Fitting a minibinder to a butterfly GSKIP domain protein

The surface covered by this 68-residue minibinder lies near the C-terminal end of a GSKIP domain-containing protein from butterflies (Papilionoidea). It consists of a long helical stretch, where hydrophobic side chains sit among charged ones, and a neighbouring loop and short helix. All structures and outcomes here were computed, and none was checked by experiment.

Target sequence: MSEQVLDQNTWPKEAEAAINDIKKHVKTACISTALKNTNQCVYLNLTTLEDLNYCIEMSAAGFRVVGRKYDDTNLATIENMNYETPYALLNSISQKYRESFGGELMNKLLDLAKKTDG

Starting binder: VSELEEELLRFLRPFSRRELIDLVRQVHRRNGVSEEEVERQVRRVREAIRTGRFSVRMVLRIMLKALQ

A model of the two together, with the target as the first chain:
């Protein structure tokens, strides 16, 4: 079987993995069913904890806001900021994400510190 | 103990170096560390990157020290 990691069939799997990584820190994250996936990209619809909606393009260049409504790509020709990870994108656009993620990180660090201190 | 440390390392591995620096700032600030000390720790991480001594484990240890 040839290695076709970044194609129409594998982008949804990568997108689902990204969604799973962030889903506890947003209200909604799902792959767009209205926008056509390609060999080059997949689109995500996202609602932040602030109830703000975004359409996100996921590609080899990273994660990019392409719209401020589900299934909207109006910003695709204007927006040039690609984030390396979904965390970086969310960290930029959602204060409540920063608070929620930061809380999880702190809890994990405290758990480790308690185990090492007895 | 090493199991919890490895879990945290896996949790941190997807982040870029820039993102890990932001997490260092975030952890220190949440623990009331002065801005001067925050920037000292950030400079330490940046220097490690510059000199090829950077690791995710180093970042984890820096964050753990902020809890003390």
């Amino acid at each position: 079987m040839s290695e076709q990691v970044l194609d129409q069939n594998t982008w949804p799997k990568e997108a689902e993995a990204a969604i799973n990584d962030i889903k506890k820190h947003v209200k909604t994250a799902c792959i767009s069913t209205a926008l056509k996936n390609t060999n080059q990209c997949v689109y995500l619809n996202l609602t932040t904890l602030e109830d703000l909606n975004y359409c996100i393009e996921m590609s080899a260049a990273g994660f990019r806001v392409v719209g401020r409504k589900y299934d909207d790509t109006n910003l695709a020709t204007i927006e040039n900021m690609n984030y390396e990870t979904p965390y970086a994108l969310l960290n930029s656009i959602s204060q409540k994400y920063r608070e929620s993620f930061g809380g999880e990180l702190m809890n994990k660090l405290l758990d480790l510190a308690k185990k090492t201190d007895g | 103990v090493s199991e919890l440390e490895e879990e945290l390392l896996r949790f941190l591995r997807p982040f870029s170096r820039r993102e890990l620096i932001d997490l260092v700032r975030q952890v220190h600030r949440r623990n009331g560390v002065s801005e001067e000390e925050v920037e000292r720790q950030v400079r330490r991480v940046r220097e490690a990157i510059r000199t090829g001594r950077f690791s995710v484990r180093m970042v984890l240890r820096i964050m753990l020290k902020a809890l003390q």

Each trial mutated the reference, meaning the best design up to that point. Residues numbered above 68 always belong to the target.

Trial 1, V1S+L4A+F11M, improved the modelled interface and became the reference. At the binder's N-terminus, serine and alanine only grazed the target's K115 and L112, where the larger residues had packed. In helix 1, M11 kept the phenylalanine's contacts with F101, E104 and K108 and added L105. A flexible chain may fit there better than a ring, though the three mutations share the credit.

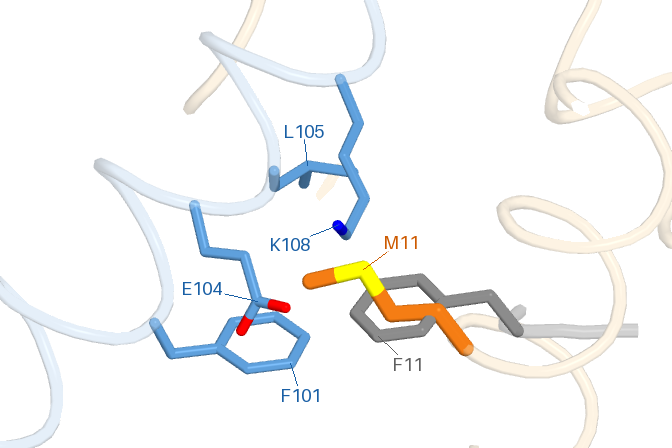
F11M beside target F101, E104, L105 and K108, with the old side chain gray, the new one orange and target residues blue. These views use one predicted model apiece and draw its polar contacts as dashes; the text follows the consensus of the predictions, so the two can differ.

Q26M+R30A, in trial 2, left the modelled interface about the same and was not kept. In helix 2, alanine gave up R30's hydrogen bond to the target's G102 backbone and its packing on G102 and M106. Position 26 remained marginal as methionine. The arginine seemed dispensable, unless M26 compensated.

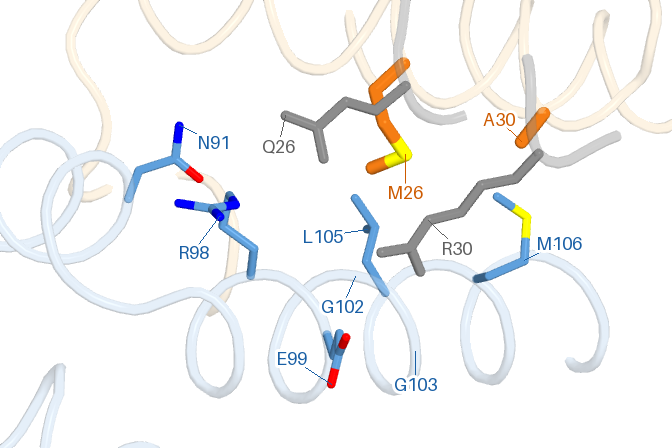
Q26M and R30A near target N91, G102, L105 and M106.

With L8F+L12Y in trial 3, the modelled interface deteriorated. Both helix 1 rings reached the target's L105, but position 8 lost K108 and L112. The binder's E7 also lost its salt bridge to K108, and M11 left F101 and E104, suggesting that the added bulk displaced useful neighbours.

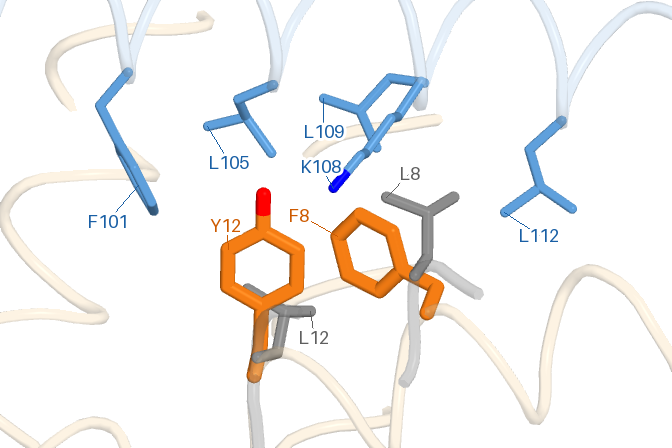
L8F and L12Y with target F101, L105, K108, L109 and L112.

Trial 4, L64F+L67F, made little difference to the modelled interface, so the reference stood. In helix 4, position 64 lost the target's L109 while position 67 picked up M106. The larger hydrophobic residues apparently just redistributed the packing.

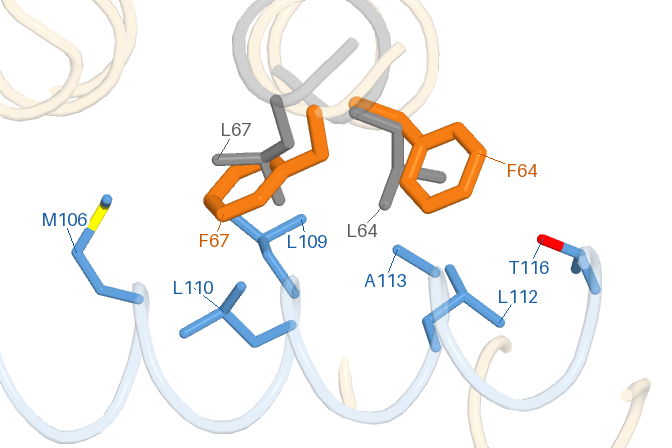
L64F and L67F facing target M106, L109, L110, L112 and A113.

The modelled interface also held level with L60V in trial 5, which was not adopted. The shorter helix 4 side chain only brushed the target's L112, while the binder's A4 now packed there, perhaps making up the loss.

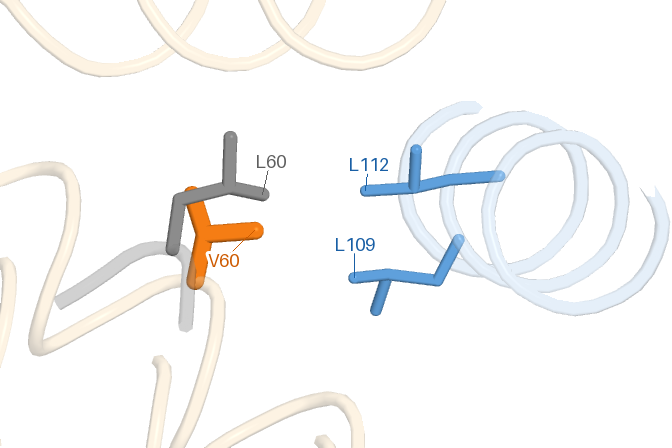
L60V next to target L109 and L112.

Trial 6 tried S1Y+M11N, and the modelled interface deteriorated sharply. No reliable bound arrangement emerged, leaving no new contacts to read. A short, polar asparagine would plausibly cover the target's F101 and L105 poorly, but the terminal tyrosine may have contributed.

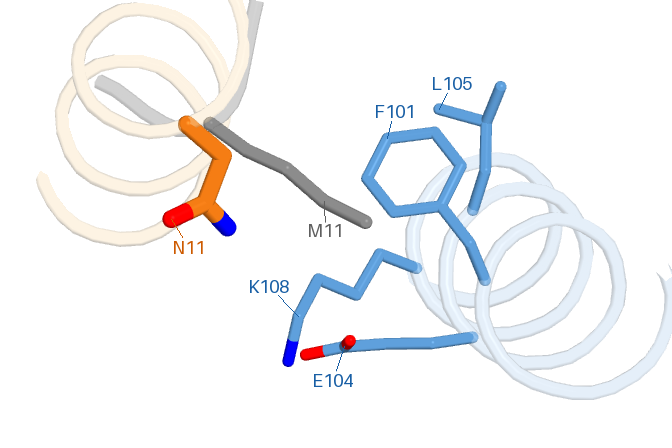
M11N, overlaid on the earlier design's pose, with target F101, E104, L105 and K108.

M63R alone, in trial 7, caused a large deterioration of the modelled interface, and the binder could not be placed with confidence. M63 had packed from helix 4 onto the target's L109. Burying a charge against that leucine was the likely problem.

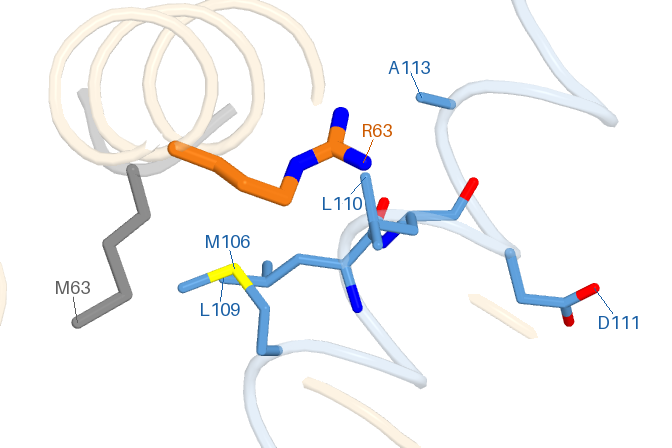
M63R near target M106, L109 and L110.

In trial 8, S1E+M11H made the modelled interface deteriorate badly, with no dependable pose. Histidine is more polar and rigid than methionine and probably suited the target's F101 and L105 less well, although its effect was not separated from that of S1E.

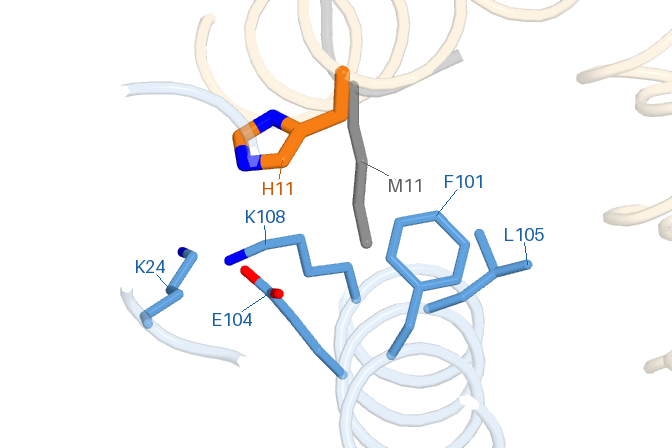
M11H, superimposed on the earlier design's pose, with target F101, E104, L105 and K108.

Trial 9 combined E7Q+M11E+R30A, and the modelled interface deteriorated steeply, leaving the binder's placement uncertain. Glutamine could not retain E7's salt bridge to the target's K108, and E11 would bring a negative charge beside E104 and F101. Since R30A had been tolerated in trial 2, suspicion fell on the helix 1 mutations.

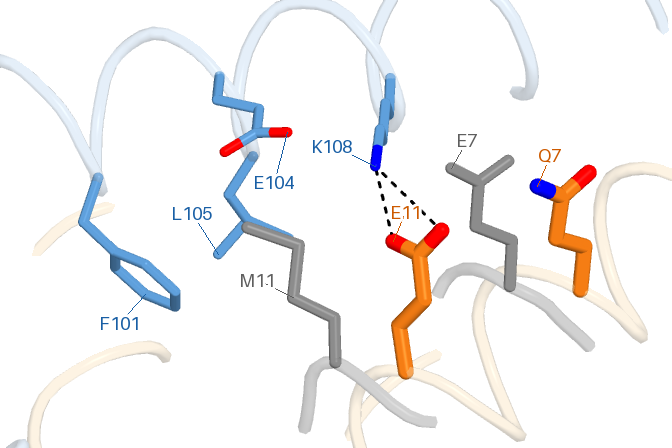
E7Q and M11E beside target F101, E104, L105 and K108.

A severe deterioration of the modelled interface followed E19K+R30E in trial 10. No credible pose was found for these helix 2 charge reversals. E19 had hydrogen-bonded to the target's T85, and lysine cannot accept such a bond. Glutamate at 30 could likewise not donate one to the G102 backbone. Either change might have been responsible.

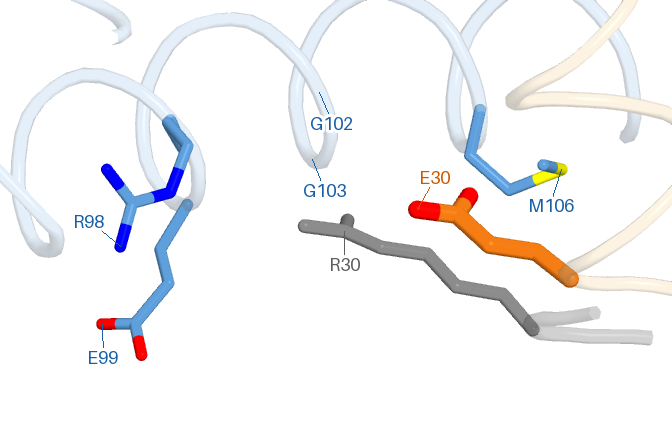
R30E near target R98, E99, G102 and M106.

Trial 11 introduced F15M+E19D, which improved the modelled interface and was carried forward. M15, in the loop after helix 1, packed on the target's Y87 and F101 as phenylalanine had, and the shorter D19 kept the T85 hydrogen bond. Elsewhere, the binder's L23 gained L105 and Q68 hydrogen-bonded to T116. The smaller pair may have let the binder settle more closely.

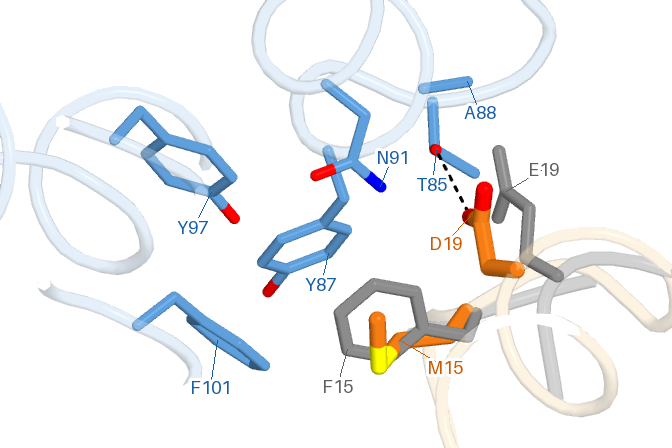
F15M and E19D with target T85, Y87, A88 and F101.

Under L12Y+K65E in trial 12, the modelled interface deteriorated greatly, and no convincing complex formed. The binder's L12 had only skimmed the target's L105, and K65 had no stable contact. Crowding by tyrosine would fit trial 3 as well, but neither trial isolated it.

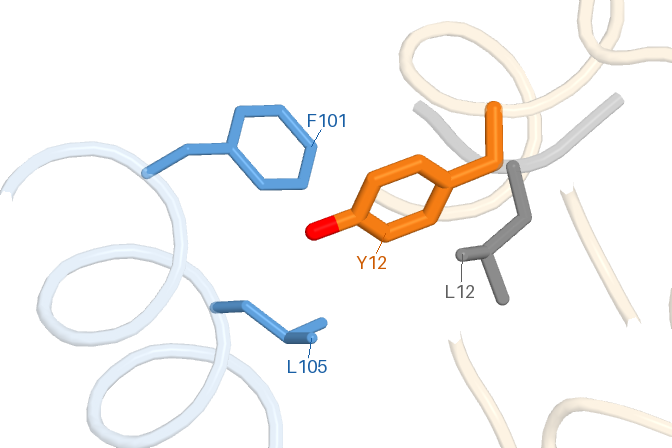
L12Y next to target F101 and L105.

Trial 13, E7L+L23P, brought a major deterioration of the modelled interface. Leucine at 7 lost the salt bridge to the target's K108, and proline at 23 scarcely reached F101 and L105, where leucine had packed. Proline also lacks a backbone amide hydrogen and may have distorted helix 2.

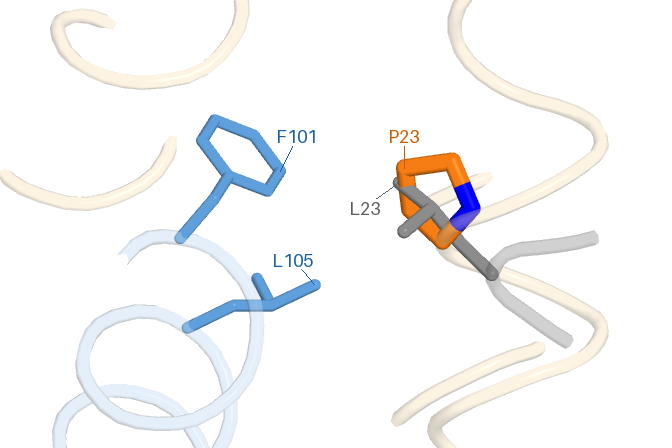
L23P facing target F101 and L105.

The modelled interface deteriorated with D22E in trial 14. Neither residue at this helix 2 position made steady contact with the target, yet the binder's M15 lost Y87, D19 its bond to T85, and L23 its packing on F101. The contacts did not reveal why so small a change spread so far.

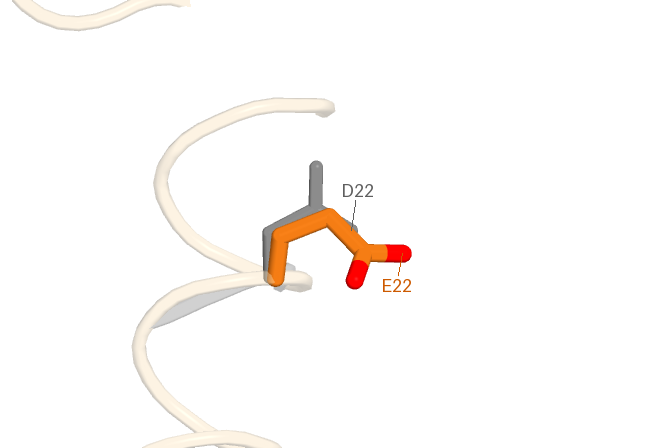
D22E, with the old binder laid onto the new pose and no target residue close enough to draw.

Trial 15 tested M11F+M15L+D19E, and the modelled interface deteriorated by a wide margin. F11 held the target's F101 and K108 but not E104 or L105. L15 made no lasting contact, and E19 lost the T85 hydrogen bond. Because F11 and E19 had both made interface contacts in the starting design, the damage may have depended on the combination, particularly with branched L15.

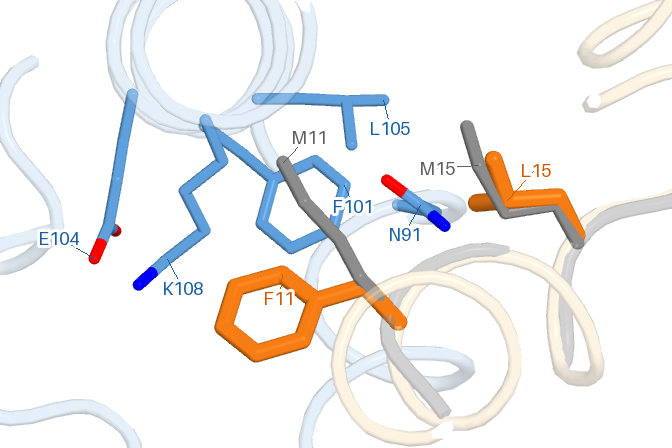
M11F and M15L near target F101, E104, L105 and K108, with the old binder laid onto the new pose.

With M11Y alone in trial 16, the modelled interface deteriorated heavily. Like phenylalanine, tyrosine packed on the target's F101 and K108 but missed E104 and L105. The binder's M15, D19 and L23 also lost contacts, suggesting that the rigid ring shifted a whole section of the interface.

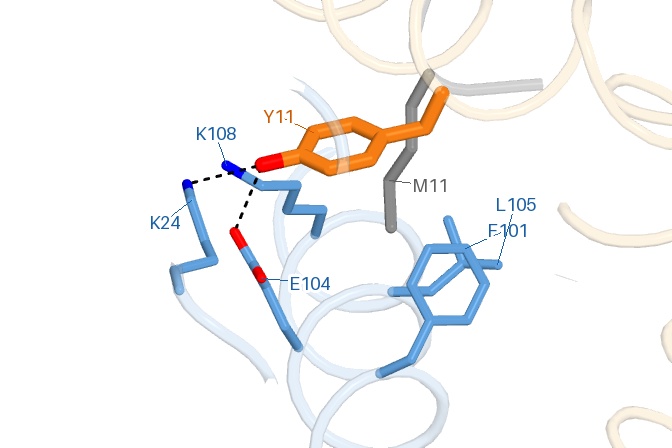
M11Y beside target F101, E104, L105 and K108.

Trial 17 made the single mutation L67V; the modelled interface improved, giving a new reference. Valine kept leucine's contacts with the target's M106, L109 and L110. Far from helix 4, the binder's S16 gained packing on E84, and D19 on T85 and Y87, although P14 lost Y87. A smaller side chain may have allowed better seating at that other end.

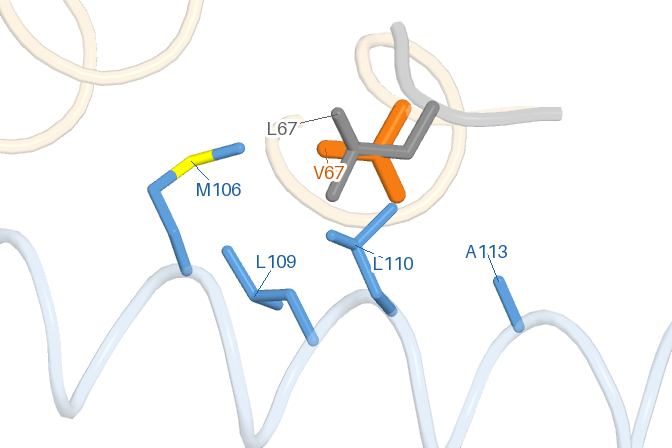
L67V against target M106, L109, L110 and A113.

I21A+R44E+K65R, in trial 18, led the modelled interface to deteriorate. These positions, in helices 2, 3 and 4, had no steady target contact before or after, but the packing just gained by the binder's S16 and D19 disappeared. The cause was unclear, though an effect on the binder's own fold was possible.

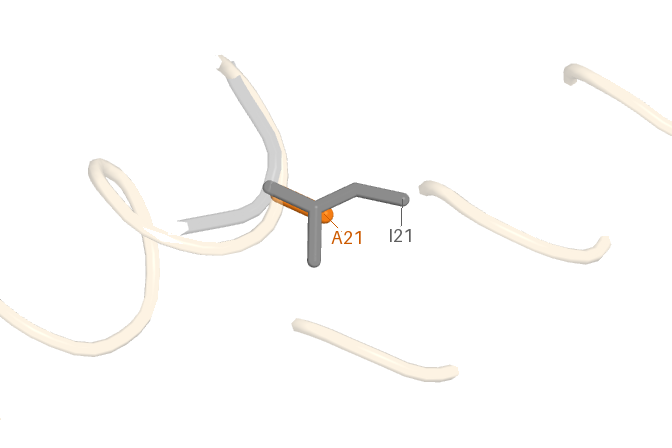
I21A, with no target residue near enough to be drawn.

In trial 19, L23Q+L60Y produced a large deterioration of the modelled interface. Polar Q23 kept the target's L105 but lost F101, while Y60 still packed on L112. The binder's M15 left Y87, and E7 came close to the like-charged E104. Poorer hydrophobic cover at 23 would fit the proline result, but the bulk of Y60 may also have mattered.

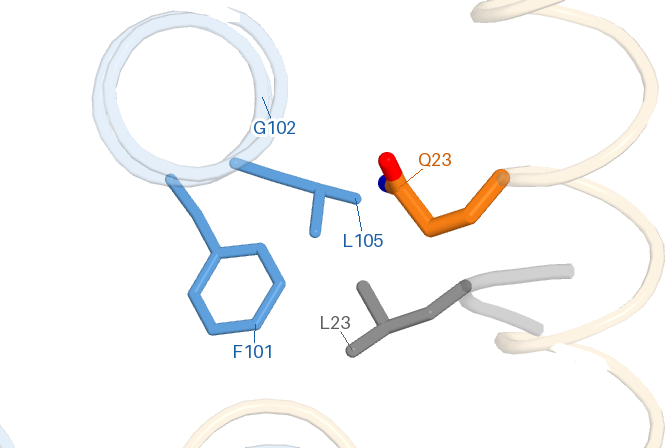
L23Q near target F101, G102 and L105.

The best design overall came from trial 17 and carried V1S+L4A+F11M+F15M+E19D+L67V. Its modelled interface was confidently predicted and far better than the starting one.

Final binder: SSEAEEELLRMLRPMSRRDLIDLVRQVHRRNGVSEEEVERQVRRVREAIRTGRFSVRMVLRIMLKAVQ

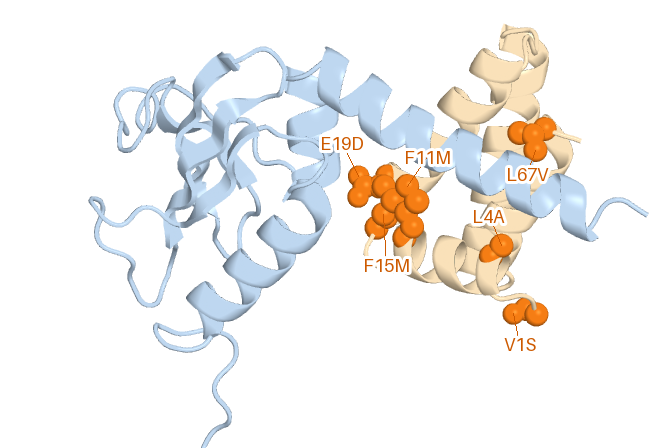
The whole final complex, with the target pale blue, the binder pale orange and side chains that differ from the start as orange spheres.

For this target, the predictions favor moderately sized hydrophobic side chains along the strip formed by its F101, L105, M106, L109 and L112. On the binder, that means methionine at 11 and 63, leucine at 8, 23 and 64, and valine at 27 and 67, though V27 was never varied. At one end, they favor M15 against the target's Y87 and F101, with D19 hydrogen-bonding to T85. At the other, the binder's Q68 bonded to T116. Binder positions 26, 30, 60 and 64 tolerated some substitutions.

The predictions argue against tyrosine at 11 and a charge at 63. Less directly, since these came in combinations, they disfavor polar residues at 11, proline or glutamine at 23, aromatic rings at 8 and 12, and charge reversals at 19 and 30. Even binder positions away from the target deserve care, because a change as mild as D22E weakened the modelled interface.